Nanobody designs against an HTH araC/xylS-type domain-containing protein from Eubacteriales

Target sequence: MQAANTKRLQSVFRYIKNNYTQAIDLKQLADIACLSVGHFCRIFKKLTGRSAIDYITQLRVEKAALLLRQGEYNIKEIAFATGFNDSNYFTRVFKKYKNTAPSEFKKRLAGEDSSHTKEARIM

Starting nanobody, numbered sequentially along the chain: QVQLQESGGGLVQAGGSLRLSCAASGNIRRISAMGWYRQAPGKERELVASIDSLGFILYADSVKGRFTISRDNAKNTVYLQMNSLKPEDTAVYYCAASTREGLPFFAFLLDEYDYWGQGTQVTVSS

Co-folded model of the target and the binder:
Amino acid sequence: MQAANTKRLQSVFRYIKNNYTQAIDLKQLADIACLSVGHFCRIFKKLTGRSAIDYITQLRVEKAALLLRQGEYNIKEIAFATGFNDSNYFTRVFKKYKNTAPSEFKKRLAGEDSSHTKEARIM
Amino acid sequence: QVQLQESGGGLVQAGGSLRLSCAASGNIRRISAMGWYRQAPGKERELVASIDSLGFILYADSVKGRFTISRDNAKNTVYLQMNSLKPEDTAVYYCAASTREGLPFFAFLLDEYDYWGQGTQVTVSS
Repeated sequence: MQAANTKRLQSVFRYIKNNYTQAIDLKQLADIACLSVGHFCRIFKKLTGRSAIDYITQLRVEKAALLLRQGEYNIKEIAFATGFNDSNYFTRVFKKYKNTAPSEFKKRLAGEDSSHTKEARIM
Repeated sequence: QVQLQESGGGLVQAGGSLRLSCAASGNIRRISAMGWYRQAPGKERELVASIDSLGFILYADSVKGRFTISRDNAKNTVYLQMNSLKPEDTAVYYCAASTREGLPFFAFLLDEYDYWGQGTQVTVSS
């Protein structure tokens, strides 16, 4: 009973891993787990400490931060690539989890690299 | 190949603390995440905590606020500080490492971890 429900979350995590940049809703995740939406939400939060929507949103933000580090894409491209369909919403959510705007985050990473390199050469 | 060696387990009274260590050796440059799992008798192995190479951390809900995972990159060692221990925390604790690119959010997928330690017993008495 509980062991079966725990194993069903494995399929949910695998689905999220493969699809988090696309639209996902609670009914879809609950169906994968073979649980009611209410039961799924309780078990998911108990295991991860957050709602499934917050989990996916934070995952998208962390992937966006990785892409900003790579420097190959502009902010709008990164928002789309990570599953956001609104640049303003992406910016607000990114600030919530990273405590800085995406543009400022990208600038900070570049500044850290440049400062370290310049200090090493001067010394 | 990566080898993992746990240490720091033992017997402790409820309310006490222990610190587990997991030293990694071998081809450690490829390690993208490390974590702690535990298995009590008759139960499935479960995530306790994980940390990835970028410093992102995930905890099981049952240990939040009581356990802290940390990493010492110079020693290639991951620690689990376990405070306010309860009898329910009694288990064999395993260190695990992944060489796959990933975020700690997938630590609940046991097959994301390629290497496992032998385990160290933690026993919490009432």

All structures here are modeled, so every effect on binding is a prediction rather than a measurement.

Design 1. How does the starting nanobody respond to L54F in CDR2 with P104G, F105L and L109F in CDR3? Result: The design ranks worse. Originally, binder F105 lies against target Y55, Q58, L59 and E62, and binder L109 against target F13 and R14. The model cannot place the mutant reliably, so its contacts are unknown and no single mutation can be blamed.

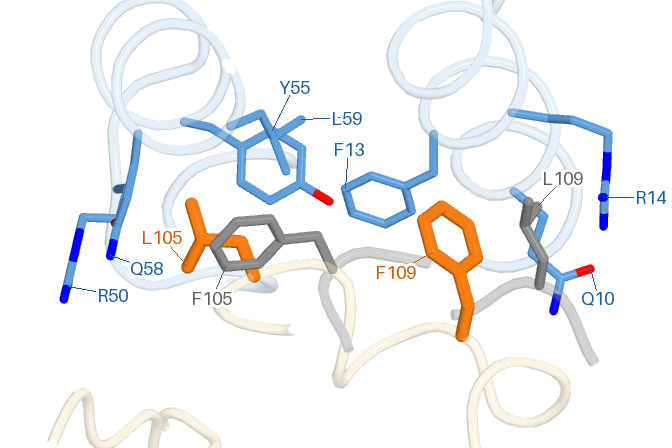
F105L and L109F near target F13, R14, Y55, Q58 and L59, with old side chains gray, new ones orange and target residues blue. Each close-up shows one of several predicted models, with close polar atoms joined by dashes; only those that persist from model to model count as bonds in the text.

Design 2. What happens when the starting nanobody takes L54F with the CDR3 mutations L109P, D111K and E112G? Result: These are predicted to weaken binding, and no dependable pose emerges. Binder D111 and E112 had formed salt bridges with target R14 and K17. Reversing one charge and deleting the other plausibly spoils the match to this basic patch.

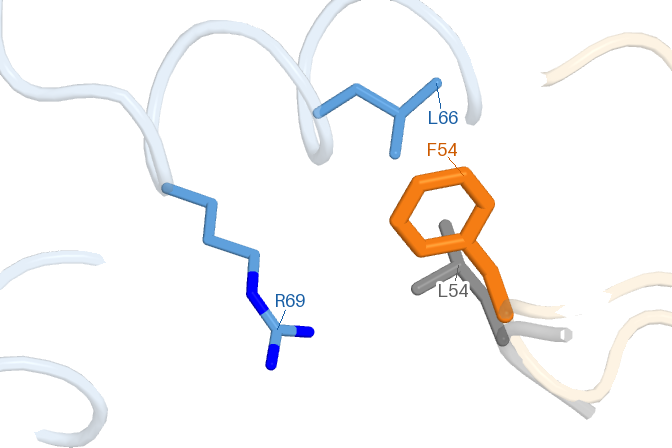
L54F beside target L66 and R69, with the variant laid onto the earlier pose.

Design 3. How do F105L and F108N, both in CDR3, compare with the starting sequence? Result: By the model, this design is less likely to bind, and its placement is uncertain. Binder F108 had rested against target F13, L47 and T48. A small, polar asparagine probably covers that largely nonpolar surface poorly, though its effect is not separated from that of F105L.

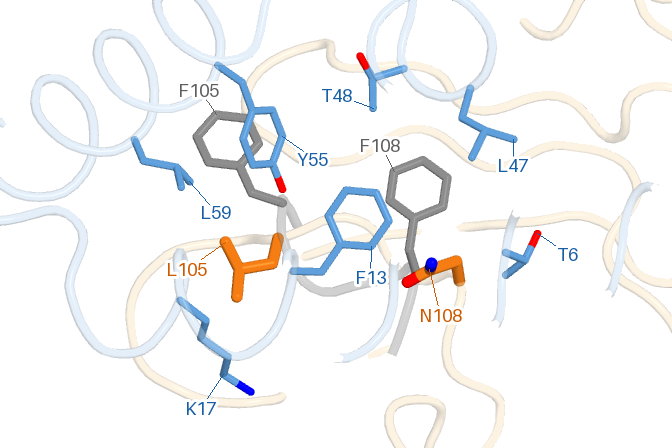
F105L and F108N near target F13, L47, T48, Y55 and L59.

Design 4. What do L54Y in CDR2 and E112G in CDR3 do to the starting nanobody? Result: The pair ranks worse, with no trustworthy pose. Binder L54 only grazed target L66 and R69, whereas binder E112 paired with target K17. Losing that salt bridge could matter, as could the bulk of tyrosine.

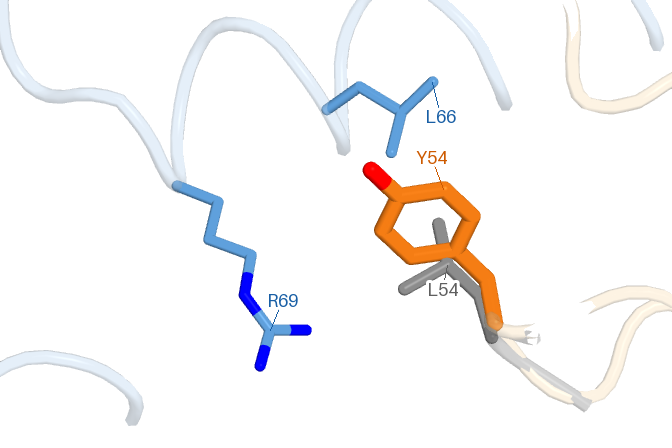
L54Y beside target L66 and R69, with the variant laid onto the earlier pose.

Design 5. What follows from R29S in CDR1 and R100E in CDR3, again in the starting nanobody? Result: The mutations are predicted to strengthen binding, making this the running best. Neither position holds a steady contact before or after. The pose shifts, bringing binder L54 against target A65 and binder D52 near the like-charged target E62. The contacts do not clearly explain the gain, but shedding positive charge may suit a target rich in lysine and arginine.

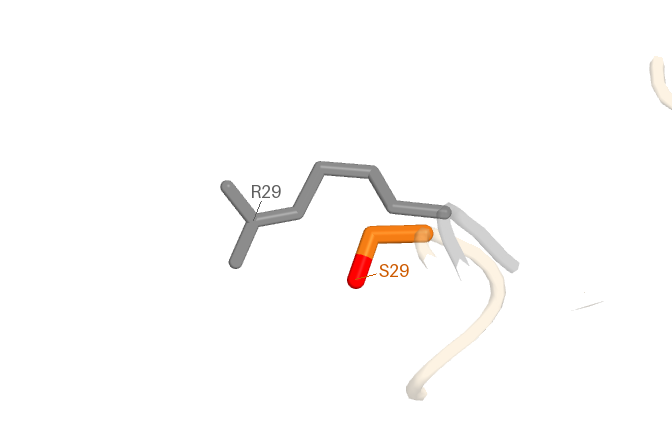
R29S, with the old binder laid onto the new pose and no target residue close enough to draw.

Design 6. With R29S and R100E carried forward, what is the effect of L58W in CDR2 and F108K in CDR3? Result: The design ranks far worse and cannot be positioned with confidence. Binder L58 only brushed target R50. Lysine at binder position 108 would put a charge where a ring met target F13, L47 and T48, a likely cost, although tryptophan may contribute too.

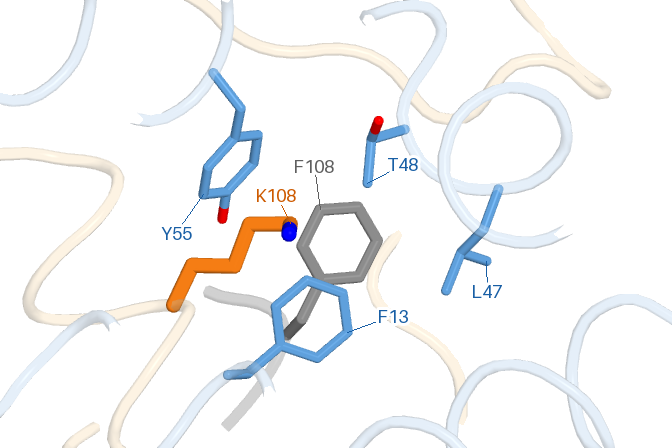
F108K near target F13, L47, T48 and Y55, with the variant laid onto the earlier pose.

Design 7. How does the running best fare with the neighboring CDR3 mutations P104G and F105L? Result: It ranks better, and both mutations are kept. Binder L105 retains the backbone hydrogen bond to target Y55 and the packing against Y55, Q58 and L59, but gives up the ring's contacts with R50 and E62. As the pose shifts, binder L103 reaches target E62 and binder E112 loses a salt bridge to target R14. Glycine makes no steady contact but may let the loop settle differently. Both mutations also appear in design 1, so their effect seems to depend on the surrounding sequence.

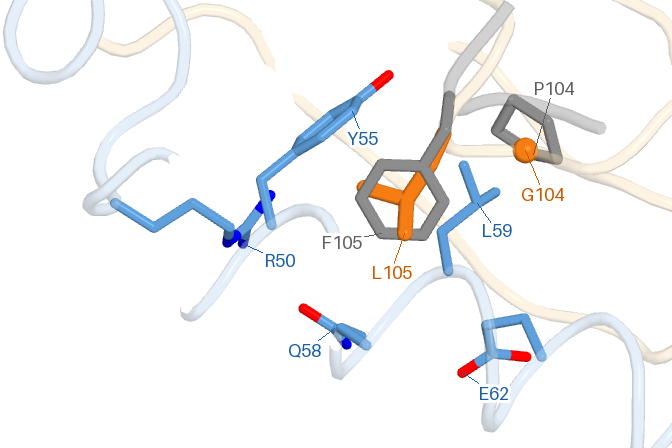
F105L and P104G near target R50, Y55, Q58, L59 and E62.

Design 8. What comes of adding F108Y and L110P to CDR3 of the new running best? Result: Predicted binding is much weaker, and the pose is unresolved. Binder F108 and L110 both made backbone hydrogen bonds to target Q10. Proline lacks a backbone NH and restricts the chain, while tyrosine brings a hydroxyl toward target F13, L47, T48 and Y55. Either could disturb the fit.

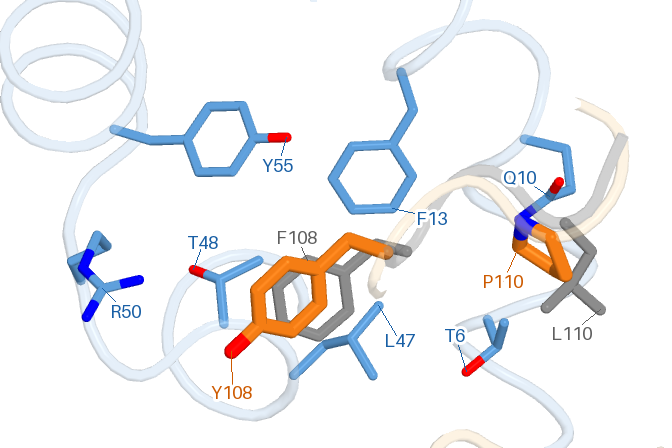
F108Y and L110P near target Q10, F13, L47, T48 and Y55, with the variant laid onto the earlier pose.

Design 9. How do the conservative mutations I51L in CDR2 and F106L in CDR3 compare with the running best? Result: The design is far less likely to bind, by the model, which finds no reliable placement. Binder F106 had leaned on target K17 and L59, a surface that leucine may cover less well. Binder I51 had no steady contact, but could help support CDR2.

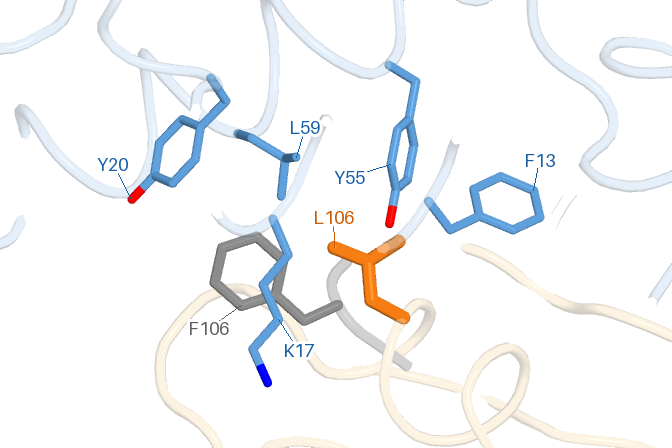
F106L near target F13, K17, Y20, Y55 and L59.

Design 10. What happens with G55R and L58T in CDR2 plus L103Y and L109R in CDR3? Result: This combination ranks far worse, leaving the pose in doubt. Binder L103 had met target L59, E62, K63 and L66, and binder L109 had met target F13, R14 and K17. Arginine beside the basic R14 and K17 may be repelled, but it is only one of several suspects.

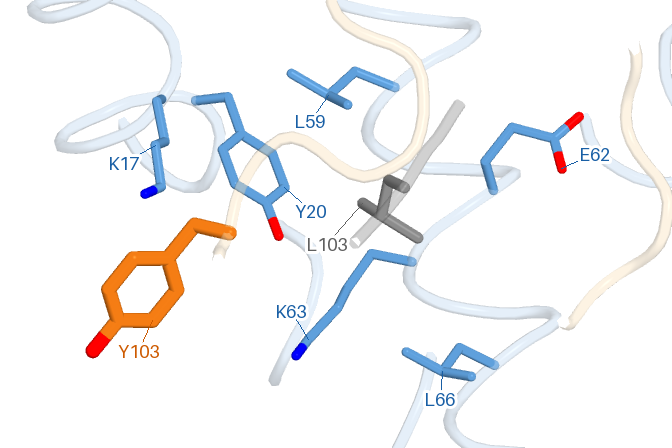
L103Y near target L59, E62, K63 and L66, with the variant laid onto the earlier pose.

Design 11. What is the effect of F56A in CDR2 together with L105G in CDR3? Result: They are predicted to weaken binding. The nanobody adopts a different pose, in which binder A56 touches target T48 instead of Q58 and E62. Binder G105 keeps the backbone hydrogen bond to target Y55 but loses the packing against Y55, Q58 and L59. The loss of nonpolar bulk along this helix is the likely cause.

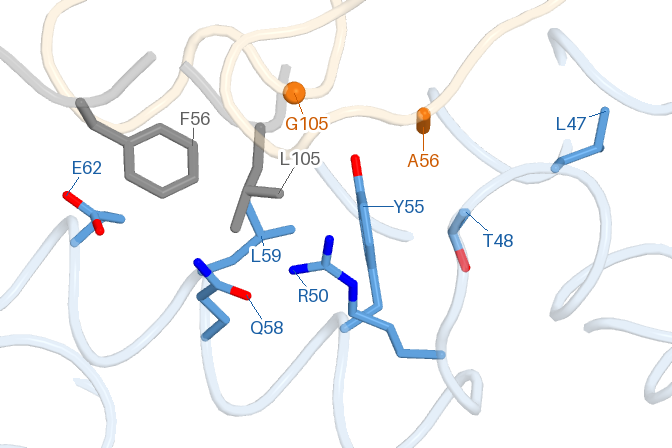
L105G and F56A near target T48, Y55, Q58, L59 and E62.

Design 12. How does the running best respond to G55T in CDR2 and F106M in CDR3? Result: It ranks far worse, and no convincing complex is modeled. Flexible methionine may be a poor substitute for the ring against target K17 and L59. Binder G55 had no steady contact, though a branched residue there could strain the CDR2 turn.

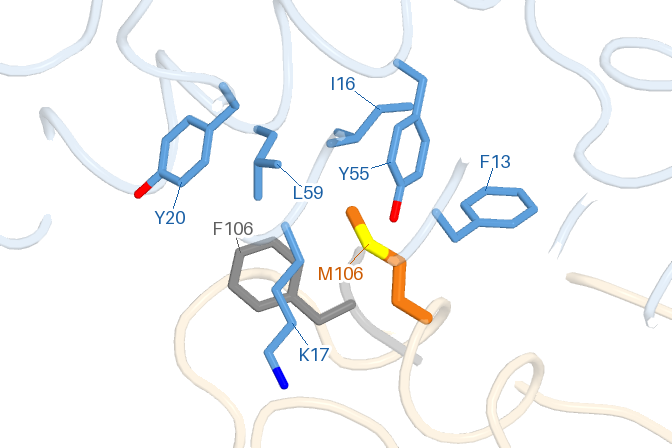
F106M near target F13, K17, Y20, Y55 and L59.

Design 13. What if two leucines become aromatic, through L54F in CDR2 and L109F in CDR3? Result: The model makes binding far less likely and offers no firm pose. In the running best, binder L54 sits against target A65, L66 and R69, and binder L109 against target F13, R14 and K17. One or both sites may lack room for a rigid ring.

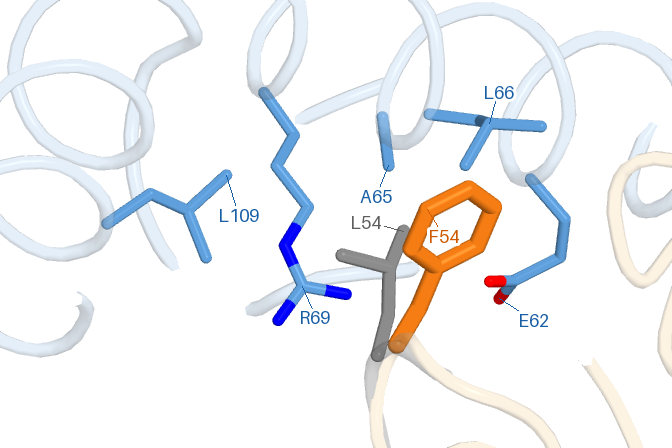
L54F near target E62, A65, L66 and R69, with the variant laid onto the earlier pose.

Design 14. Where do L58G in CDR2 and L110F in CDR3 leave the design? Result: It ranks far worse, with an uncertain placement. Binder L58 had only slight contact with target R50, and binder L110 held target Q10 through its backbone. Those contacts do not explain so large a drop; altered loop shape is one possibility.

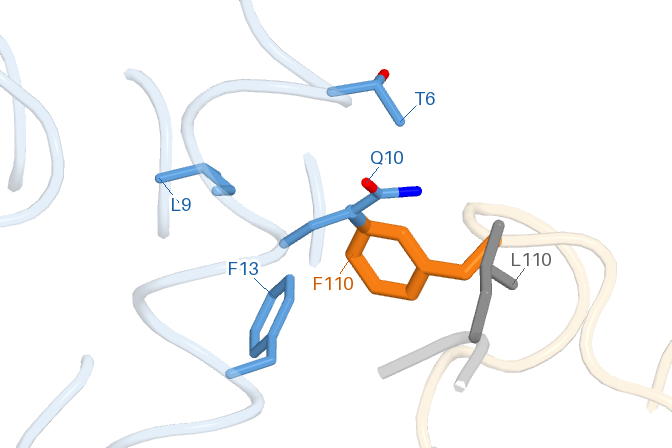
L110F near target T6, L9, Q10 and F13.

Design 15. What happens when L54F and L109F are combined with I57T in CDR2 and A107G in CDR3? Result: The set is predicted to weaken binding greatly. In a different pose, binder F54 leaves target A65, L66 and R69 for Q58, E62 and Y97. Binder F109 meets target Q10 and R14, losing F13 and K17. Binder T57 skims target L47, and binder G107 makes no steady contact. The rearrangement suggests that the rings fit poorly where the leucines sat.

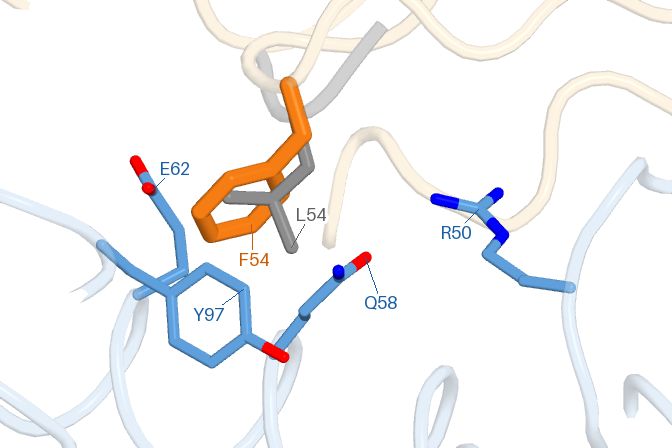
L54F near target R50, Q58, E62 and Y97, with the old binder laid onto the new pose.

Design 16. How does the running best fare with M34F in CDR1, L58I and Y59L in CDR2, and L103G in CDR3? Result: The design ranks better, and all of these mutations are carried forward. Binder F34, I58 and G103 make no steady contact, and binder L59 just reaches target T48. The pose shifts: binder L105 gives up its hydrogen bond and packing with target Y55 and gains E62 and K63, which binder L103 used to touch. Binder E101 gains a hydrogen bond to target Q70, and binder D52 no longer sits close to the like-charged target E62. This repacking may explain the gain, but no mutation can be credited alone.

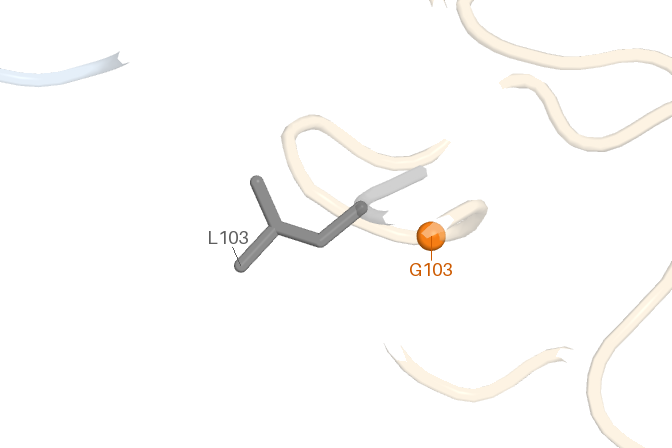
L103G, with the old binder laid onto the new pose and no target residue close enough to draw.

Design 17. What do G55T in CDR2 and G102S, L105D and L110I in CDR3 do to this running best? Result: The design is much less likely to bind, by the model, and has no dependable pose. Binder L105 had nestled against target E62, K63 and L66, so aspartate would remove nonpolar contact and put a negative charge near E62. The other mutations may also matter: binder G55 and G102 lay lightly against target R121 and L66, respectively, and binder L110 against target T6 and Q10.

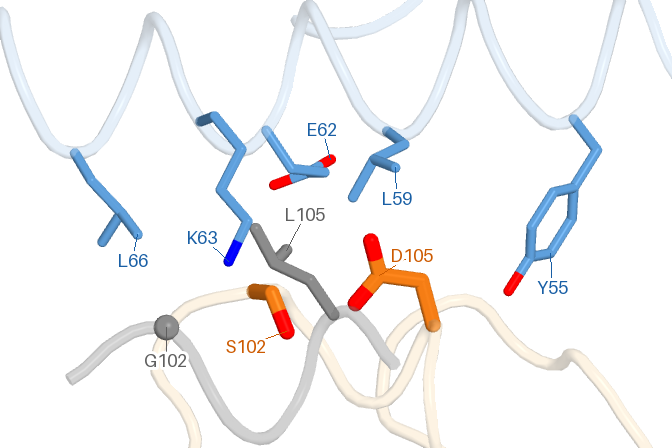
L105D and G102S near target Y55, L59, E62, K63 and L66.

The best overall is design 16, which ranks far better than the start and has a confidently predicted interface. It carries R29S, M34F, L58I, Y59L, R100E, L103G, P104G and F105L.

Final sequence: QVQLQESGGGLVQAGGSLRLSCAASGNISRISAFGWYRQAPGKERELVASIDSLGFIILADSVKGRFTISRDNAKNTVYLQMNSLKPEDTAVYYCAASTEEGGGLFAFLLDEYDYWGQGTQVTVSS

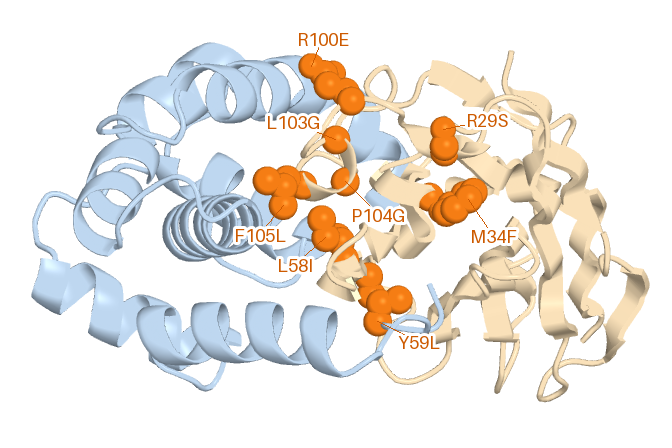
The whole final complex, with the target pale blue, the binder pale orange and side chains that differ from the start as orange spheres.

What does this target want from a binder? The predictions favor a nonpolar CDR3 stretch followed by acidic residues. Binder F108 covers target F13, L47, T48 and Y55, and binder F106 meets target K17, Y20 and L59. Leucines suit binder position 105, against target E62, K63 and L66, and position 109, against target F13, R14 and K17. The backbones of binder F108 and L110 hydrogen-bond to target Q10. Binder D111 pairs with target R14, E112 with R14 and K17, and E101 hydrogen-bonds to Q70.

In CDR2, the models favor leucine at binder position 54 against target A65, L66 and R69, and phenylalanine at 56 against target Q58 and E62, with binder S53 hydrogen-bonding to target R69. Less positive charge at binder positions 29 and 100 and glycines at 103 and 104 accompany the gains, without steady contacts of their own.

The predictions argue against replacing binder F106, F108, L110 or G55, putting rings at 54 or 109, using glycine or aspartate at 105, and removing the acids at 111 and 112. Every design combines mutations, so each single-position preference remains an inference.